The target is an MHC class I-like antigen recognition-like domain-containing protein from Pecora.

Target sequence: QPCPHLPFAFTDAHSLCYNFTVNSQPRPGQPWCVVQGQVDGKIFLSYDCGRAKIQFTSPLGEEVKTTKAWETQTETLRDVGDLLREQLPDVTLENHRVTDPLTLQGRMTCRCEEDGHISGSWQFGFKGEMCLCFDSENGHWTVDHSGGRWIKEKWEKDRAVTDFFKKVSGDCRAWLRGILVHWEKMLKTS

Starting minibinder: MKMTLAEVDLDLSVFNFRYKRAEKRLIAVDRSGDPDNAAERASIIGQLERYEKEIIRLQKIRKEF

Computed backbone of the complex, before any changes:
């Protein structure tokens, strides 16, 4: 759906970003799966995807969490977390170092451009270093650092995984639109 | 209202993927023996039921192409 029909009069592009952090050996009390949600670079929620518990919400996040769409969205967020967690043993084998806790990062970005184009992408990383990108428009995986080559080779051959990431990017477009409706309400009342 | 065949096939691929992952999680939950799993187990079963219904719905739509 074109961005020009969004509820508020913005001339700039809008974005939704979900940042995933998945830990192999969380400390006691630390979640193994955390998602931070941002709209236009501003955090609106932090979600423990392992325990299905919200850690933080802004006023926008309070509006979003009451929706039926949020219940469905949390299932998707958990699926991403589980998929990333499943990669942890392979990361250990490929990197030859297992003395430190392993952390995988995923970043999903959905952007609605001023010209009405909607795009989605994924970035994946290990120990804070982004090494792999996925462009949902063309379905291409790109390695940014050699550390990402093994997972690119694994995932680009797995049609189910590629389809999953492509679909989640598409859901992100609908999610962004739904969030921005509530965002406009917040701006008008403040 | 009208889905394209490509959209149907993408959704089928994804719902089958999610179904298989939910099955894997259910098995892991049952093997863990953790008494705190009852709510998670119920949630997974609900997911499996919903995903199965979506797969059946999409398969019916696909047959019309």
């Amino acid at each position: 759906q074109p961005c020009p029909h969004l509820p508020f009069a913005f001339t700039d592009a809008h974005s939704l970003c979900y940042n995933f952090t998945v830990n192999s050996q969380p400390r006691p009390g630390q979640p193994w799966c955390v998602v931070q949600g941002q709209v236009d670079g501003k955090i609106f929620l932090s979600y423990d995807c392992g325990r299905a518990k919200i850690q933080f919400t802004s006023p926008l996040g309070e509006e979003v969490k009451t929706t039926k769409a949020w219940e469905t969205q949390t299932e998707t967020l958990r699926d991403v977390g589980d998929l990333l967690r499943e990669q942890l043993p392979d990361v250990t084998l490929e990197n030859h170092r297992v003395t430190d806790p392993l952390t995988l990062q995923g970043r999903m970005t959905c952007r609605c451009e001023e010209d009405g184009h909607i795009s989605g992408s994924w970035q994946f990383g290990f120990k804070g270093e982004m090494c792999l990108c996925f462009d949902s428009e063309n379905g291409h995986w790109t390695v940014d650092h050699s550390g990402g080559r093994w997972i690119k080779e694994k995932w680009e051959k797995d049609r189910a995984v590629t389809d999953f990431f492509k679909k989640v990017s598409g859901d992100c477009r609908a999610w962004l639109r739904g969030i921005l409706v509530h965002w406009e309400k917040m701006l008008k009342t403040s | 209202m009208k889905m394209t065949l490509a959209e149907v096939d993408l959704d089928l691929s994804v719902f089958n993927f999610r179904y298989k992952r939910a099955e894997k999680r259910l098995i892991a939950v049952d093997r863990s023996g953790d008494p705190d799993n009852a709510a998670e187990r119920a949630s997974i079963i609900g997911q499996l039921e919903r995903y199965e219904k979506e797969i059946i719905r999409l398969q019916k739509i696909r047959k019309e192409f």

All structures and outcomes here are computed predictions, not measurements.

Problem: The first trial mutates the binder at R18→M, E40→D and R50→V. On helix 1, R18 forms salt bridges with target D79 and D171, hydrogen-bonds to T76 and lies against F164. On helix 2, E40 pairs with target R78 and R50 with target E75. Is the predicted effect on affinity positive, negative or null?

Solution: Strongly negative, most likely. M18 rests against target D79 and F164, while D40 and V50 make no lasting contact. Removing several charge pairs at once probably explains the drop.

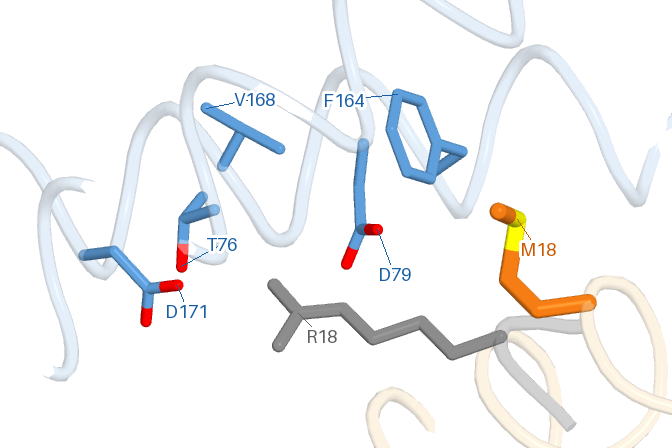
R18→M near target T76, D79, F164 and D171, with the old side chain gray, the new one orange and target residues blue. Throughout, dashed lines are the polar contacts of just the one model drawn; the description keeps to bonds found in a majority of the models.

Problem: Binder R21 lies against target D82 and L83 and pairs with E86. Is R21→E, together with R18→Y, a predicted upgrade over the best design so far?

Solution: No, it is a large downgrade, with no reliable bound structure. Trading two positive charges for an aromatic ring and an acid plausibly suits this acidic surface poorly.

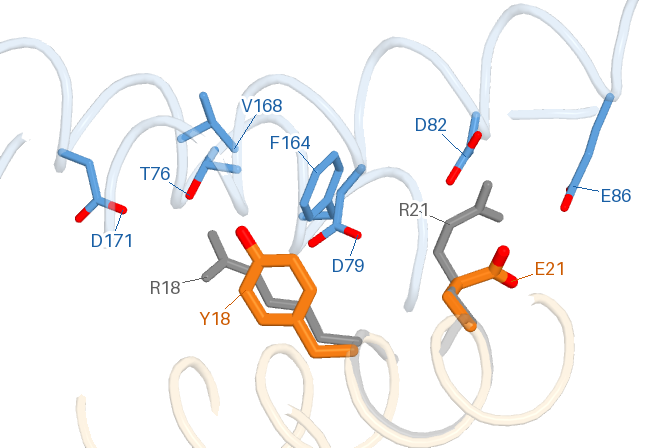
R18→Y and R21→E overlaid on the earlier pose, near target D79, D82, E86 and F164.

Problem: Binder L10, on helix 1, touches target D163. Gain, loss or no change in predicted binding from L10→F with R21→S?

Solution: A large loss, and the binder's placement is uncertain. Serine may be too small to cover target L83, or phenylalanine too bulky beside D163.

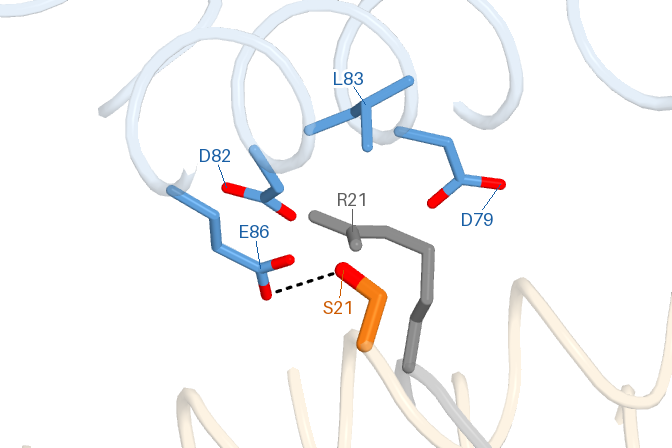
R21→S near target D79, D82, L83 and E86.

Problem: R18→Q and R50→Y remove the binder arginines facing target D79 and E75. Would you rate the predicted effect positive, negative or null?

Solution: Negative, most likely. Q18 hydrogen-bonds to target D79, but Y50 finds no stable partner, and binder Q47 and Y51 also let go of E75. That weakened hold on E75 may be the cost.

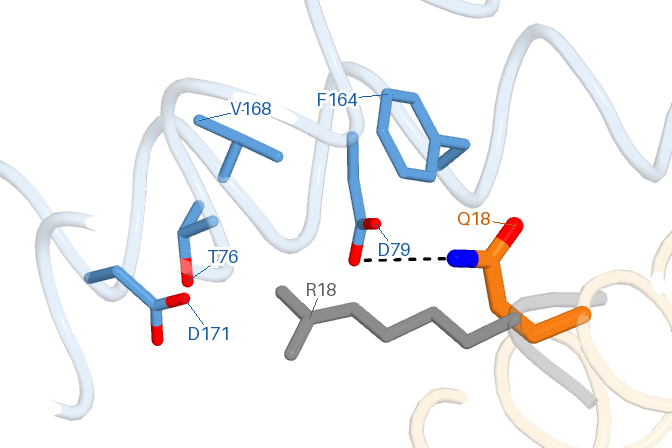
R18→Q near target T76, D79, F164 and D171.

Problem: Binder R25, a helical turn beyond R21, pairs with target D79 and D82 but sits near the like-charged R78. Do R21→Y and R25→N upgrade predicted binding?

Solution: No, they are a steep downgrade, and no dependable pose emerges. Neither replacement can form salt bridges with the target's acids, which may leave this stretch of helix poorly anchored.

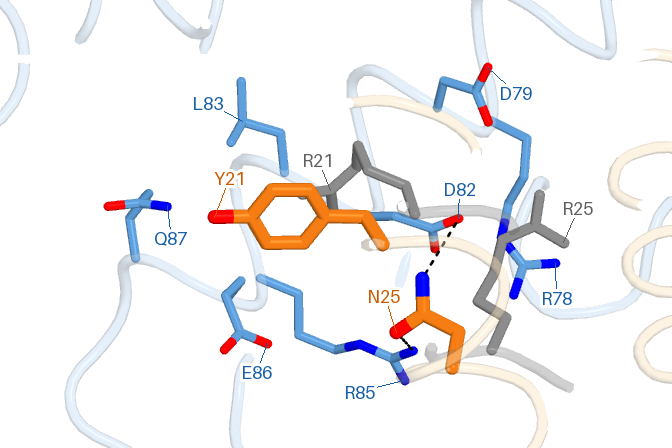
R21→Y and R25→N near target D79, D82, L83 and E86.

Problem: R25→L and E40→D alter the two binder residues near target R78, one repelled by it and one paired with it. Is a gain, a loss or no change predicted?

Solution: A loss. L25 only grazes target R78, and the shorter D40 loses its contact. Relieving the repulsion apparently does not repay the missing salt bridges.

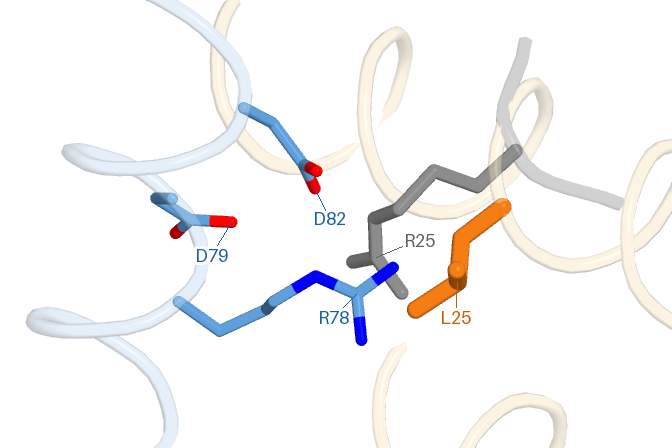
R25→L near target R78, D79 and D82.

Problem: R18→Q again replaces the binder arginine bridging target D79 and D171, now alongside I44→T at a helix 2 position with no regular target contact. Positive, negative or null for predicted affinity?

Solution: Positive, most likely, and both mutations are carried forward. Q18 hydrogen-bonds to target D79 and lies against F164, while T44 stays off the interface. The contacts do not explain the gain, but a neutral amide evidently can serve here. This casts suspicion on R50→Y in the earlier pairing.

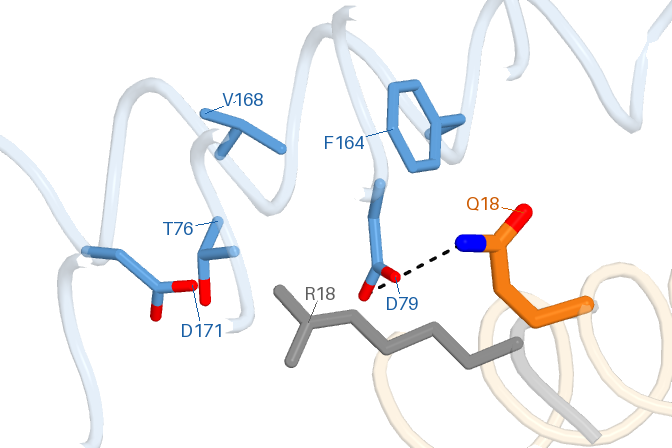
R18→Q beside target T76, D79, F164 and D171.

Problem: Binder L10 now touches target D163 and K167, R21 meets L83 and E86, and A28 has no consistent partner. Are L10→V, R21→L and A28→K, all on helix 1, a predicted upgrade?

Solution: Yes, and all three are kept. The binder shifts, with V10 against target D163, L21 against D79, D82 and L83, and K28 near the like-charged R85. Binder K24 pairs with target E86, and R25 reaches target W32 and the C49 backbone. Leucine plausibly suits the nonpolar L83 while K24 serves the acid, though no single mutation can be credited.

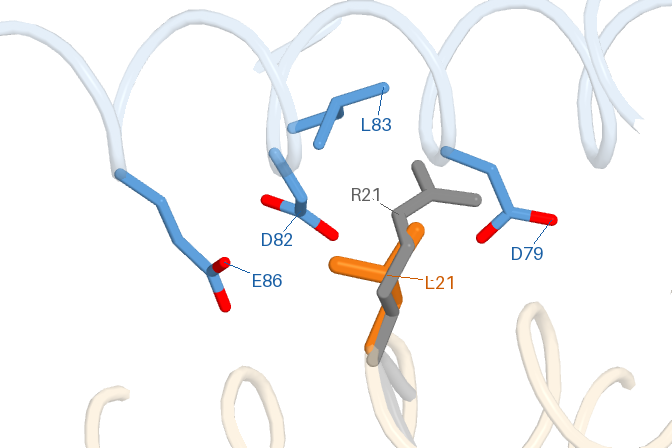
R21→L near target D79, D82, L83 and E86, with the old binder overlaid on the new pose.

Problem: On helix 1, binder S13 brushes target A160 and D163, while V14 nestles among D163, F164 and K167. Gain, loss or no change in predicted binding from S13→Y and V14→Y?

Solution: A large loss, with no trustworthy placement. Two big rings probably crowd a spot where the binder and target helices come close.

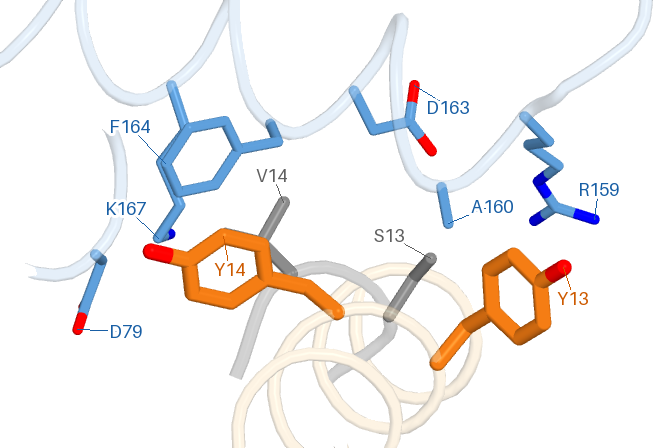
S13→Y and V14→Y near target A160, D163, F164 and K167.

Problem: Binder F17, on helix 1, sits among target L83, A160, V161 and F164, and the backbone of loop residue D36 hydrogen-bonds to target R51. How do F17→D and D36→E rate for predicted affinity?

Solution: Strongly negative, most likely, and the bound arrangement is unresolved. Putting a charge into a hydrophobic patch is the likelier culprit, since D36→E preserves both charge and backbone.

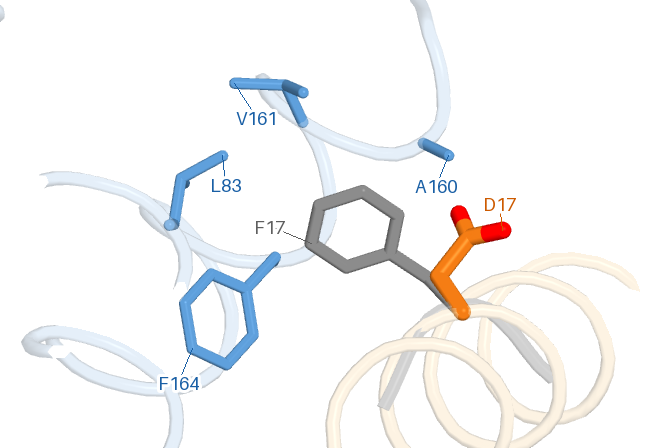
F17→D overlaid on the earlier pose, among target L83, A160, V161 and F164.

Problem: V14→Y enlarges the binder residue against target F164, and S43→R replaces a helix 2 residue that skims target A52 and R78. Is this a predicted upgrade?

Solution: No, it is a large downgrade. The pose shifts, Y14 hydrogen-bonds to target D79, and binder L21 loses contact with D79 and D82. R43 pairs with target D82 but approaches positive R78 and R85. Both repulsion and the ring's bulk may contribute.

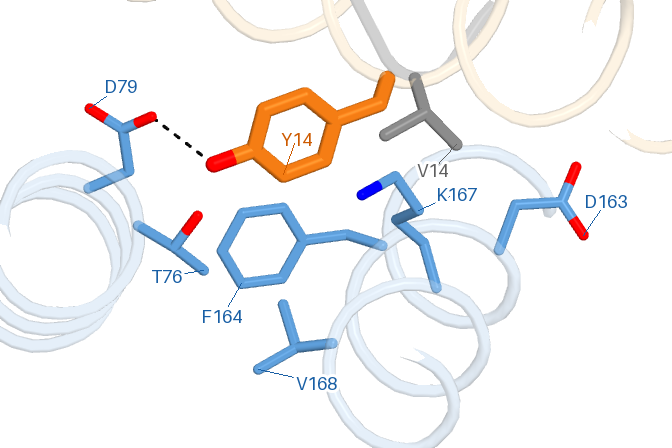
V14→Y near target D79, D163, F164 and K167.

Problem: Binder V10 touches target D163, I27 has no steady partner, and R50 pairs with target E75. Is a gain, a loss or no change predicted from V10→L, I27→A and R50→Y?

Solution: A large loss. L10 still touches target D163 and A27 stays clear, but Y50 hardly reaches E75. Binder R25 also loses target W32, C49 and G50. The missing salt bridge is again a suspect, though not isolated.

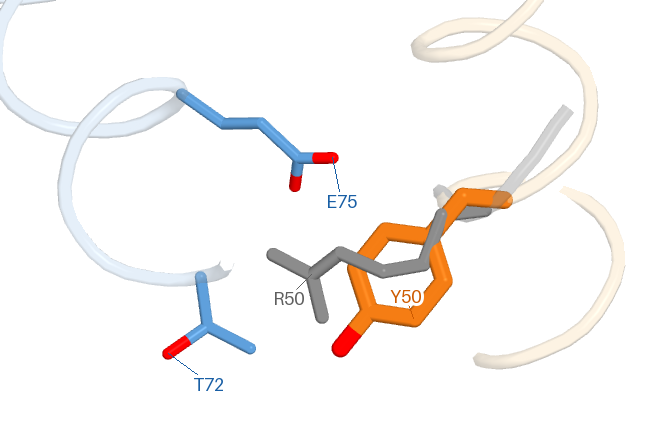
R50→Y near target T72 and E75.

Problem: On helix 1, binder F15 grazes target K167, and Q18 hydrogen-bonds to D79 while touching F164. Are F15→E and Q18→Y positive, negative or null for predicted affinity?

Solution: Strongly negative, most likely. E15 forms no lasting pair with target K167, Y18 keeps only F164, and binder R25 leaves target W32, C49 and G50. Tyrosine may be too large and rigid to reproduce glutamine's bond to D79.

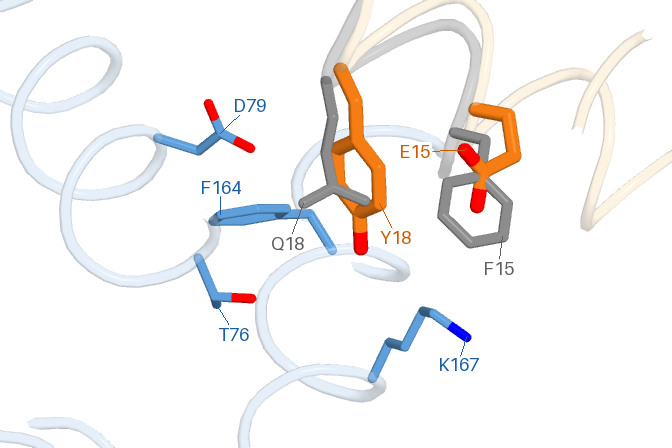
F15→E and Q18→Y near target T76, D79, F164 and K167.

Problem: Binder Q47, on helix 2, hydrogen-bonds to target R78, D79 and the E75 backbone, while binder R50 pairs with E75. Do Q47→A and R50→Y upgrade predicted binding?

Solution: No, they are a downgrade. A47 still touches target E75, and Y50 only brushes it. Losing this polar network probably matters, as alanine's side chain cannot hydrogen-bond and tyrosine has no positive charge.

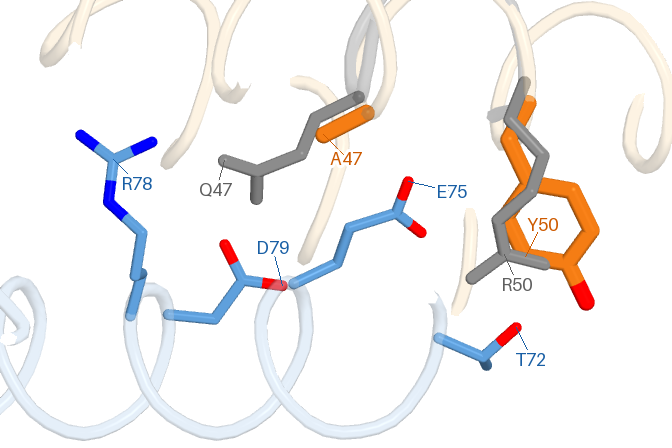
Q47→A and R50→Y near target T72, E75, R78 and D79.

Problem: Binder D11 skims target K167, and Q18 bonds to target D79. Binder R25 pairs with target D82, touches W32 and bonds to the backbones of C49, G50 and R78. Gain, loss or no change in predicted binding from D11→G, Q18→F and R25→M?

Solution: A large loss, with no credible pose. Phenylalanine and methionine cannot replace those polar bonds, and glycine may also loosen helix 1.

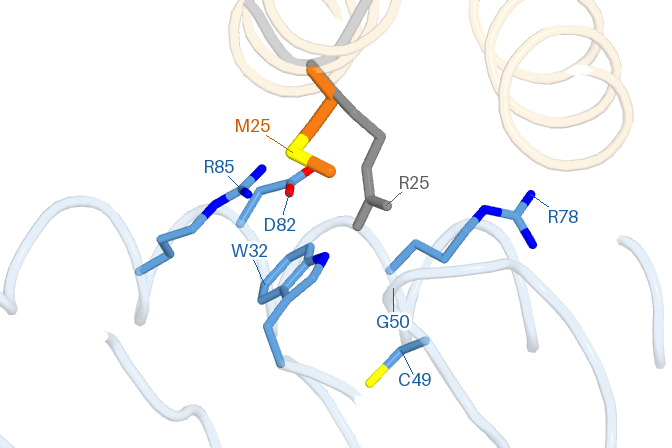
R25→M overlaid on the earlier pose, near target W32, C49, G50, R78 and D82.

The best design overall carries L10→V, R18→Q, R21→L, A28→K and I44→T. It has a confidently modelled interface and is predicted to bind far better than the start.

Final sequence: MKMTLAEVDVDLSVFNFQYKLAEKRLIKVDRSGDPDNAAERASTIGQLERYEKEIIRLQKIRKEF

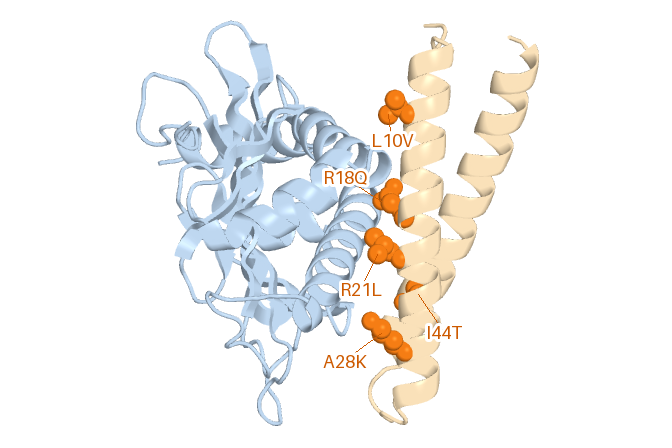
The whole final complex, with the target pale blue, the binder pale orange and side chains that differ from the start as orange spheres.

Against this target, the predictions favor a nonpolar stripe on binder helix 1: compact valines at 10 and 14 near target D163, F17 in the patch formed by L83, A160, V161 and F164, and L21 beside L83. They favor polar partners around it, with binder Q18 and Q47 bonding to target D79, K24 pairing with E86, R25 reaching D82 and nearby backbone, and R50 pairing with E75.

Because mutations came in groups, the cautions are inferences. The predictions disfavor aromatic rings at binder positions 14, 18, 21 and 50, acids at 17 and 21, and removing the arginines at 25 and 50.